# Side-chain edits in a nanobody modelled against ThiS

A leucine on a helix of the bacterial sulfur carrier protein ThiS lay at the centre of the modelled site, ringed by side chains of the starting nanobody. Nearby, a ThiS strand met the nanobody's third complementarity-determining region (CDR3).

Target sequence: MTDIEVIVNGAPHRVASGATIRDLLLALGLGAKPVAVERNREVVPRARHDQTSLCAGDRLELVTFVGGG

Starting nanobody: EVQLVESGGGLVQPGGSLTLSCAASGSTISTYVLAWYRQAPGKKRELVAGIDIGGGTHYMDSVKGRFTISRDNAKNSVYLQMNSLRAEDTAVYYCAAVPPDYDLRFYWGQGTLVTVSS

Predicted complex (target, then binder):
């Protein structure tokens, strides 16, 4: 098993080499939710989540949108 | 450790349908995030559909309206209903499961081949 480590909201996580932002969101249980993503201090638009591969050491900030209740 | 075994692949004509099944053993999958991925020859593996523990689903754009992911926790299984199949859907399809923990380790099946050919 080949894994890389990324930092998500300040905590380390291991994901498969070649994983995309969409793969990460799925694995965190956020796949069906609107999530804003900043990678290495740059916003990644939702349309690019399935195309953007993670690299070892990436720092990701994830913000879920709270819907009206 | 969870083990996953896919079935249901085969040869189908364009416009046809197939149902893929994935049976899990070794652990109960009720708290796992489940997904189907696919990999066509010479291409990168891609997420096709996912389903979370609450039943929320996600689909890649090209399969929305044609594919449906579902889970049956009582049978420890996940399914992919594929309708209106196209040649570009030809790939090896993999079942994937991720336990809800700190270490986001994916567990993979060995895959089942789907060929869509006229």
């Amino acid at each position: 098993m080949t894994d890389i480590e990324v930092i998500v909201n300040g905590a380390p996580h291991r994901v498969a080499s070649g994983a995309t932002i969409r793969d990460l969101l799925l694995a965190l249980g956020l796949g069906a939710k609107p999530v804003a993503v900043e990678r290495n201090r740059e916003v990644v638009p939702r349309a690019r989540h399935d195309q953007t591969s993670l690299c070892a050491g990436d720092r990701l900030e994830l913000v879920t949108f709270v819907g009206g209740g | 450790e969870v083990q996953l075994v896919e079935s249901g692949g085969g040869l189908v004509q364009p416009g046809g349908s197939l149902t893929l099944s994935c049976a899990a053993s070794g652990s109960t999958i009720s708290t796992y995030v489940l997904a189907w991925y696919r990999q066509a020859p010479g291409k990168k593996r891609e997420l096709v559909a996912g389903i979370d523990i609450g039943g929320g689903t996600h689909y890649m754009d090209s399969v929305k309206g044609r594919f449906t992911i579902s889970r049956d926790n009582a049978k420890n299984s996940v399914y992919l209903q594929m309708n209106s199949l196209r040649a570009e859907d030809t790939a090896v399809y993999y079942c994937a499961a991720v336990p809800p923990d700190y270490d986001l380790r994916f567990y993979w099946g060995q895959g089942t081949l789907v060929t869509v050919s006229s």

Every structure and outcome here reflects how a predictive model saw the interface, and none was measured at the bench. A script chose the edits, and each variant was compared with the reference, the best design up to that point. Numbering is sequential along each chain rather than by an antibody scheme, and residues are the nanobody's unless assigned to ThiS or the target.

## 1. p.Gly56Phe

Gly56 in CDR2 only grazed ThiS Ala32. The calculation disfavored phenylalanine here, and the starting design remained the reference. The variant could not be placed reliably on the target; the loop may need glycine's flexibility or lack room for a ring.

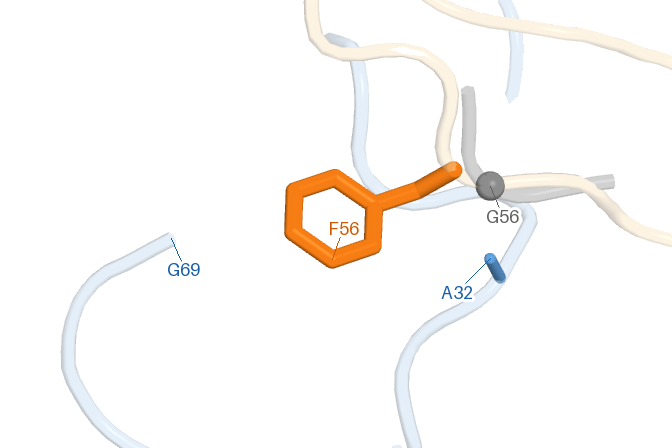
The p.Gly56Phe edit with ThiS Ala32 and Gly69, showing the old side chain in gray, the new one in orange and target residues in blue. In every panel, a dashed line is a polar contact in that particular model; the text counts only contacts that most of the models share.

## 2. p.Asp103Glu

Asp103 in CDR3 formed a salt bridge with Arg14 on the ThiS strand. Lengthening it to glutamate was predicted to be harmful. No dependable complex emerged. Since the charge was preserved, the reach of the side chain or its effect on loop shape probably mattered.

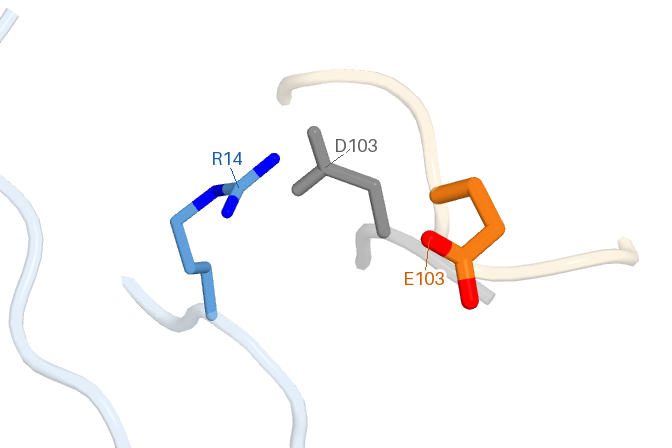
The p.Asp103Glu edit, overlaid on the earlier pose, with ThiS Arg14.

## 3. p.Asp103Tyr

The same aspartate, partner of ThiS Arg14, became a neutral aromatic residue. This variant was expected to be a weaker binder, so Asp103 stayed. Its placement was uncertain. Tyrosine can stack against arginine but cannot replace a salt bridge, and together with glutamate it suggested a preference for a short acid.

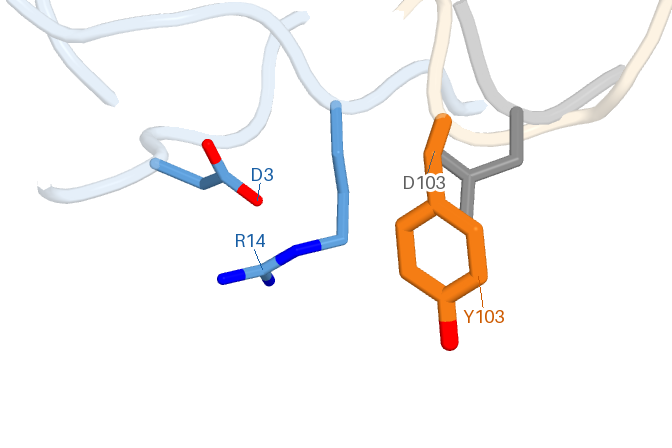
The p.Asp103Tyr edit with ThiS Asp3 and Arg14.

## 4. p.Thr57Met/p.Arg105Ile

Thr57 in CDR2 brushed ThiS Ala32, while Arg105 in CDR3 had no consistent partner on the target. The pair was disfavored by the calculation and dropped. The model found no trustworthy arrangement, and the sparse original contacts do not explain why or single out either edit.

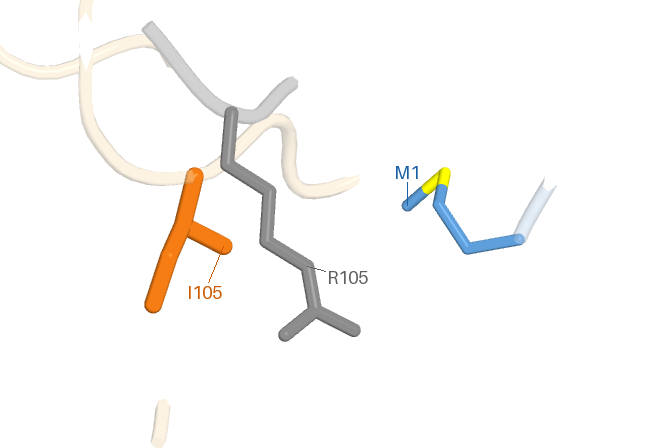
The p.Arg105Ile edit, overlaid on the earlier pose, with ThiS Met1.

## 5. p.Pro99Lys

Pro99, early in CDR3, made no lasting contact with ThiS. Lysine was predicted to be very helpful, and the variant became the reference.

Lys99 itself only skimmed ThiS Ala27. However, Pro100 now rested against target Leu28, and Asp101 gained a backbone hydrogen bond to target His13, while His58 lost its contact with target Arg22. Proline restricts backbone geometry, so its removal may have let the neighbouring residues settle against the target.

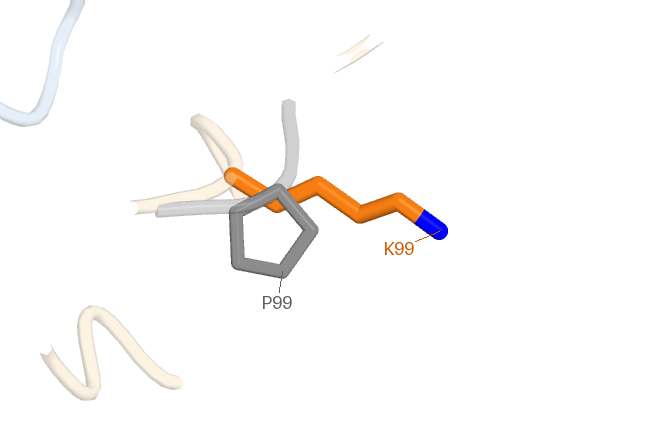
The p.Pro99Lys edit, with no target residue near enough to be drawn.

## 6. p.His58Ser/p.Asp101Ile/p.Arg105Val

His58 in CDR2 lay against ThiS Gly31 and hydrogen-bonded to its backbone. In CDR3, Asp101 had its backbone bond to target His13, and Arg105 now formed a salt bridge with target Asp3. The calculation favored the combination, and all three edits were carried forward.

Ser58 lightly touched ThiS Gly31 and Ala32, Ile101 kept the backbone bond, and Val105 had no regular partner. Elsewhere, framework Leu47 gained a backbone hydrogen bond to target Arg22, and Asp103 nestled against target Arg14. A smaller residue at 58 may have eased the framework's approach to the helix, though this variant alone could not apportion credit.

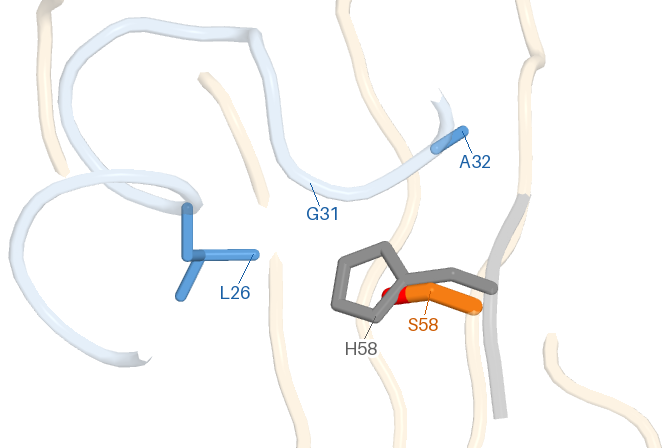
The p.His58Ser edit with ThiS Leu26, Gly31 and Ala32.

## 7. p.Ser58Asp

Ser58 sat at the fringe of the ThiS loop carrying Gly31 and Ala32. With aspartate there, the nanobody was expected to be a much weaker binder, and serine was retained.

Asp58 formed salt bridges with ThiS Arg22 and Arg46 and leaned on its Gly31, while Asp52 paired with target Lys33. In CDR3, however, Ile101 lost its bond to target His13, and Tyr102 lost its hydrogen bond to target Glu5 and its contact with target Pro12. The new charge pairs may have drawn the nanobody away from the strand, costing more than they supplied.

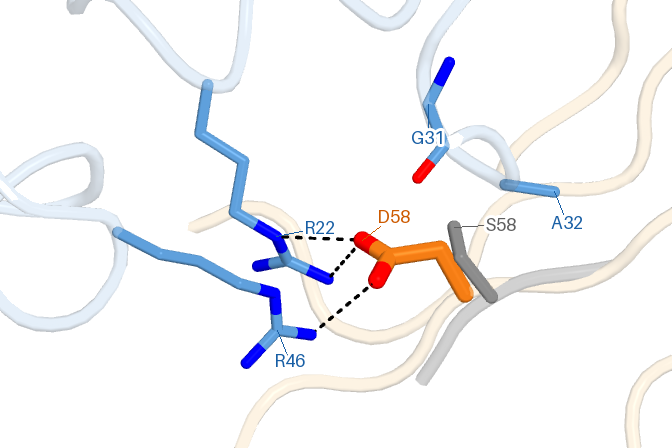
The p.Ser58Asp edit with ThiS Arg22, Gly31, Ala32 and Arg46.

## 8. p.Val33Asn

Val33 in CDR1 pressed against ThiS Leu26, the central helical leucine. Asparagine was strongly disfavored by the calculation and was not kept. The modelled complex became unreliable, plausibly because a polar amide gives up water beside leucine without finding a hydrogen-bond partner.

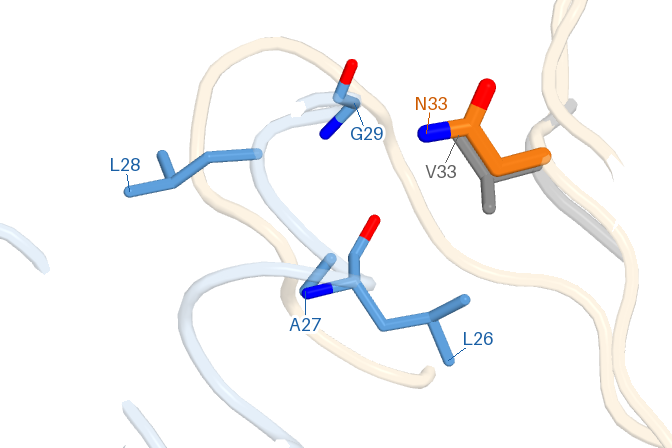
The p.Val33Asn edit, overlaid on the earlier pose, with ThiS Leu26, Ala27, Leu28 and Gly29.

## 9. p.Ala35Tyr/p.Tyr59Asn/p.Ile101Glu

Ala35 in CDR1 also met ThiS Leu26, Tyr59 in CDR2 grazed target Arg22, and Ile101 made the backbone bond to target His13. Together the edits were predicted to be very harmful, leaving the reference unchanged. No clear binding orientation remained. Tyrosine at 35 could have crowded the leucine, but the other edits may have contributed.

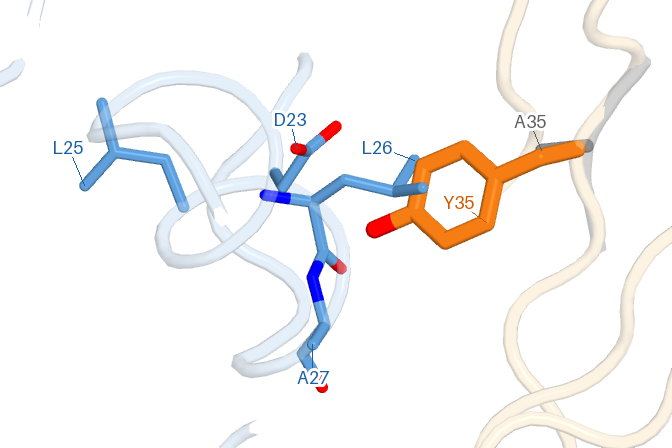
The p.Ala35Tyr edit, overlaid on the earlier pose, with ThiS Asp23, Leu25, Leu26 and Ala27.

## 10. p.Gly50Phe

Gly50 in CDR2 lay just within reach of ThiS Leu26. The calculation heavily disfavored phenylalanine, and glycine stayed. The model could not position the variant with confidence. Although an aromatic ring suits leucine chemically, it probably took up space that the target needed.

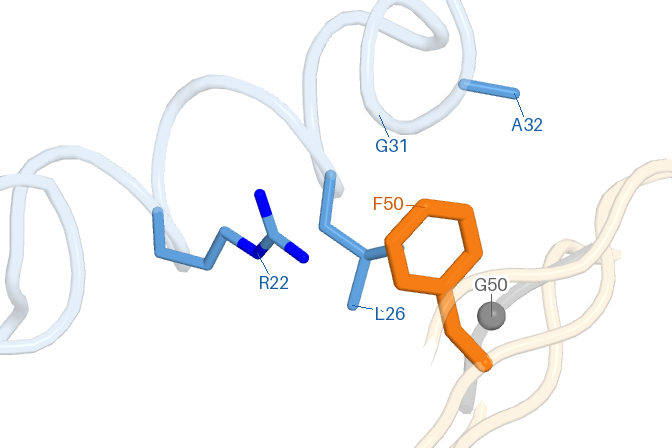
The p.Gly50Phe edit with ThiS Arg22, Leu26, Gly31 and Ala32.

## 11. p.Gly50Ile/p.Asp103Met/p.Leu104Val

Gly50 bordered ThiS Leu26, and Asp103 paired with target Arg14 near the like-charged target Asp3. Leu104 in CDR3 sat among ThiS His13, Val15, Ala27 and Leu28, its backbone bonded to that of target Arg14. A far weaker binder was expected from these edits, which were discarded. No credible complex was obtained. Crowding at 50, loss of the salt bridge and a shorter reach at 104 were all possible causes.

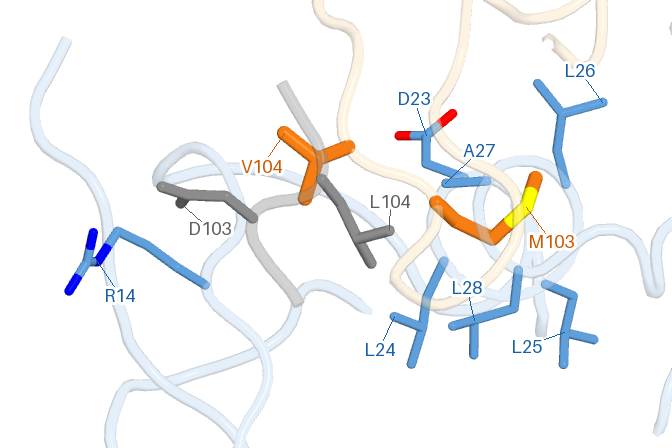
The p.Asp103Met/p.Leu104Val edits, overlaid on the earlier pose, with ThiS Arg14 and Asp23 through Leu28.

## 12. p.Val33Ile

Val33, in contact with ThiS Leu26, was extended by one carbon. The edit was predicted to be very harmful, and valine was kept.

Ile33 still met target Leu26 and also reached target Gly29. Yet Ile101 lost its bond to ThiS His13, and Tyr102 lost its bonds to ThiS Glu5 and the Arg14 backbone. The extra bulk may have shifted CDR3 along the strand. Taken with asparagine, this suggested that both size and polarity matter at 33.

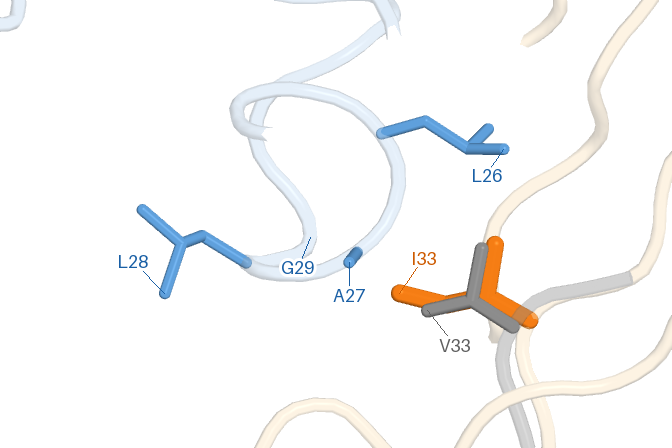
The p.Val33Ile edit with ThiS Leu26, Ala27, Leu28 and Gly29.

## 13. p.Tyr102Leu/p.Leu104Met

Tyr102 lay along ThiS Pro12, His13 and Arg14, hydrogen-bonding to that stretch and to target Glu5. Leu104 spanned the target's strand and helix. This pair was strongly disfavored by the calculation and set aside. Its binding geometry was unresolved. Both replacements were hydrophobic, so the loss of tyrosine's ring and hydroxyl, or of leucine's branched shape, may have been responsible.

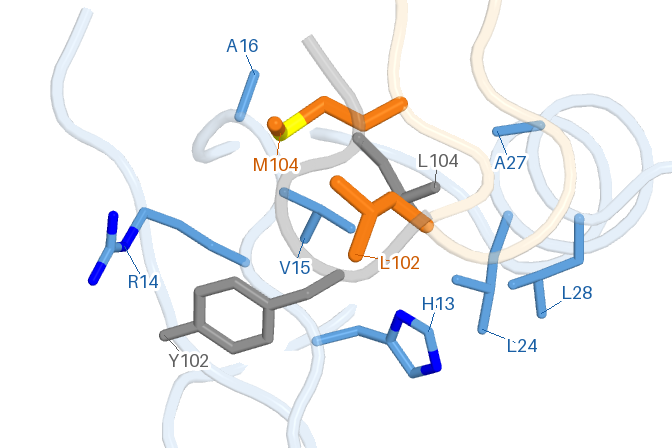
The p.Tyr102Leu/p.Leu104Met edits, overlaid on the earlier pose, with ThiS His13 through Ala16, Leu24, Ala27 and Leu28.

## 14. p.Tyr102Pro/p.Leu104Gly

Tyr102 and Leu104 both bonded through their backbones to the backbone of ThiS Arg14. With proline and glycine in their places, the variant was expected to be a much weaker binder and was not retained. It had no reliable placement. Proline lacks an amide hydrogen and glycine lacks a side chain, so strand pairing and nonpolar contact could both have suffered.

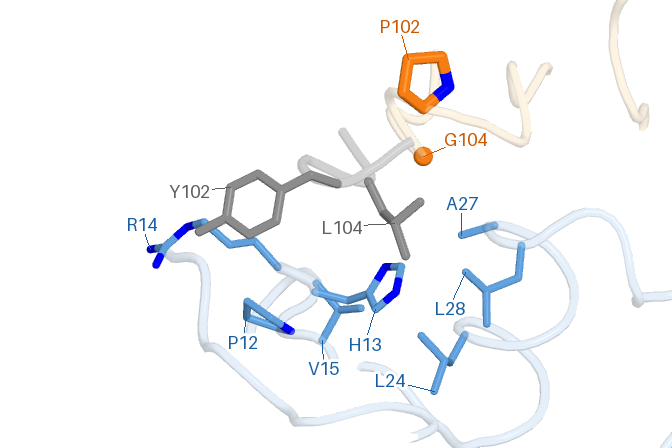
The p.Tyr102Pro/p.Leu104Gly edits with ThiS Pro12 through Val15, Leu24, Ala27 and Leu28.

## 15. p.Ile101Asp/p.Val105Arg

Ile101 held a backbone bond to ThiS His13, and Val105 had no persistent target contact. Restoring the starting residues at both positions was predicted to be helpful, and this variant became the reference.

Asp101 kept the bond, Arg105 found no steady partner, and Asp103 lost its snug fit against target Arg14 while keeping the salt bridge. These contacts do not explain the gain, though charged residues may suit exposed loop positions. The design now differed from variant 5 only by Ser58, pointing to that edit as the useful part of variant 6.

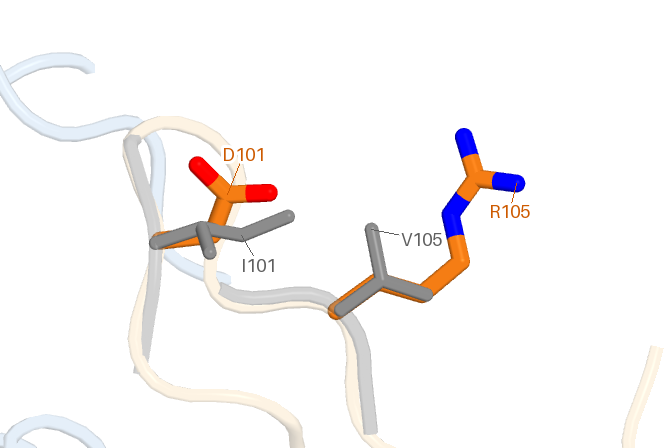
The p.Ile101Asp/p.Val105Arg edits, with no target residue near enough to be drawn.

## 16. p.Val33Asn/p.Pro100Asp/p.Tyr102Gly

Val33 and Pro100 touched ThiS Leu26 and Leu28 respectively, while Tyr102 covered the target strand. The calculation strongly disfavored this set, and the reference stood. No convincing interface was modelled. Asn33 had already been disfavored alone, and placing a charge beside leucine or removing the tyrosine ring may have added to the cost.

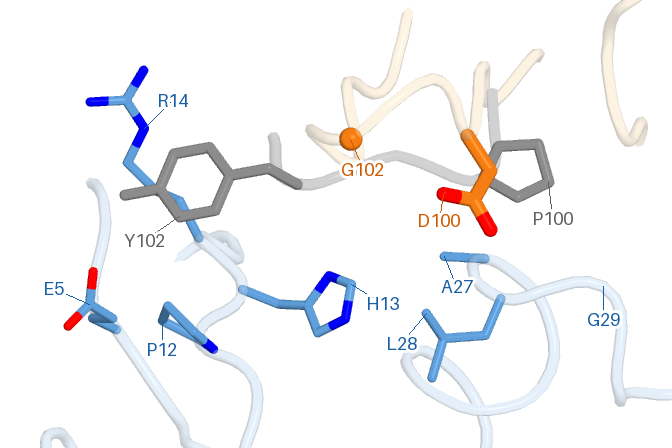
The p.Pro100Asp/p.Tyr102Gly edits, overlaid on the earlier pose, with ThiS Glu5, Pro12 through Arg14 and Ala27 through Gly29.

## 17. p.Gly50Pro/p.Tyr102Asp

Gly50 made glancing contact with ThiS Leu26, and Tyr102 lay along the strand, hydrogen-bonded to target Glu5. The edits were predicted to be very harmful and were not adopted. The nanobody's position was left uncertain. Proline may have distorted the start of CDR2, and aspartate may have been repelled by target Glu5, but neither was tested alone.

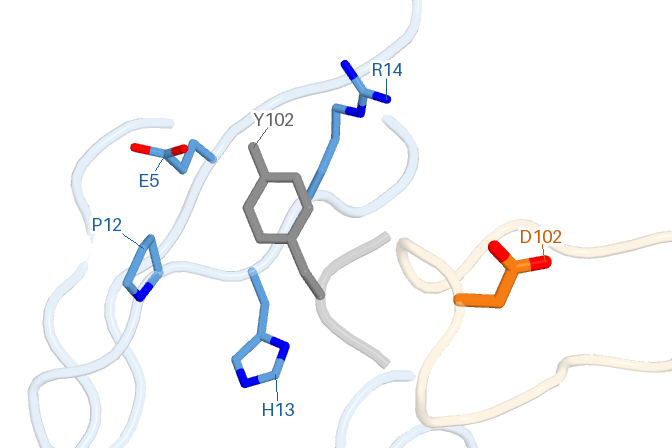
The p.Tyr102Asp edit, overlaid on the earlier pose, with ThiS Glu5, Pro12, His13 and Arg14.

## The final design and what ThiS asks of a binder

Variant 15 was the best overall. It differed from the start by p.His58Ser/p.Pro99Lys, had a confidently modelled interface and was expected to be a much stronger binder than the starting nanobody.

Final sequence: EVQLVESGGGLVQPGGSLTLSCAASGSTISTYVLAWYRQAPGKKRELVAGIDIGGGTSYMDSVKGRFTISRDNAKNSVYLQMNSLRAEDTAVYYCAAVKPDYDLRFYWGQGTLVTVSS

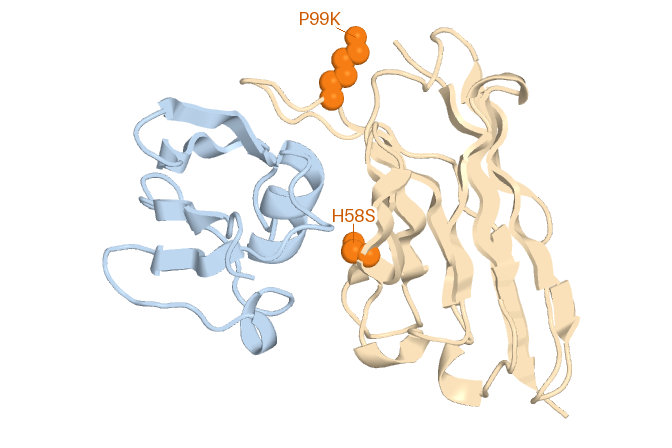
The final complex, with ThiS in pale blue, the nanobody in pale orange and side chains that differ from the start as orange spheres.

The predictions favor a closely fitted, largely nonpolar cradle for ThiS Leu26, built from Val33, Ala35, Leu47 and Phe106, with Gly50 apparently leaving room. Val98 and Pro100 extend this surface over target Ala27 and Leu28. At the rim, Tyr37 hydrogen-bonds to target Asp23 and Asp61 pairs with target Arg46, although neither was varied.

Along the ThiS strand, the predictions favor backbone hydrogen bonds from positions 101, 102 and 104, supported by tyrosine at 102, a short acid at 103 facing target Arg14, and leucine at 104 between strand and helix. They also prefer lysine to proline at 99, a small neutral serine at 58, and the charged Asp101 and Arg105 to the hydrophobic pair tried there. They weigh against extra bulk or polarity around target Leu26, and against new contacts, even salt bridges, that come at the expense of CDR3's hold on the strand.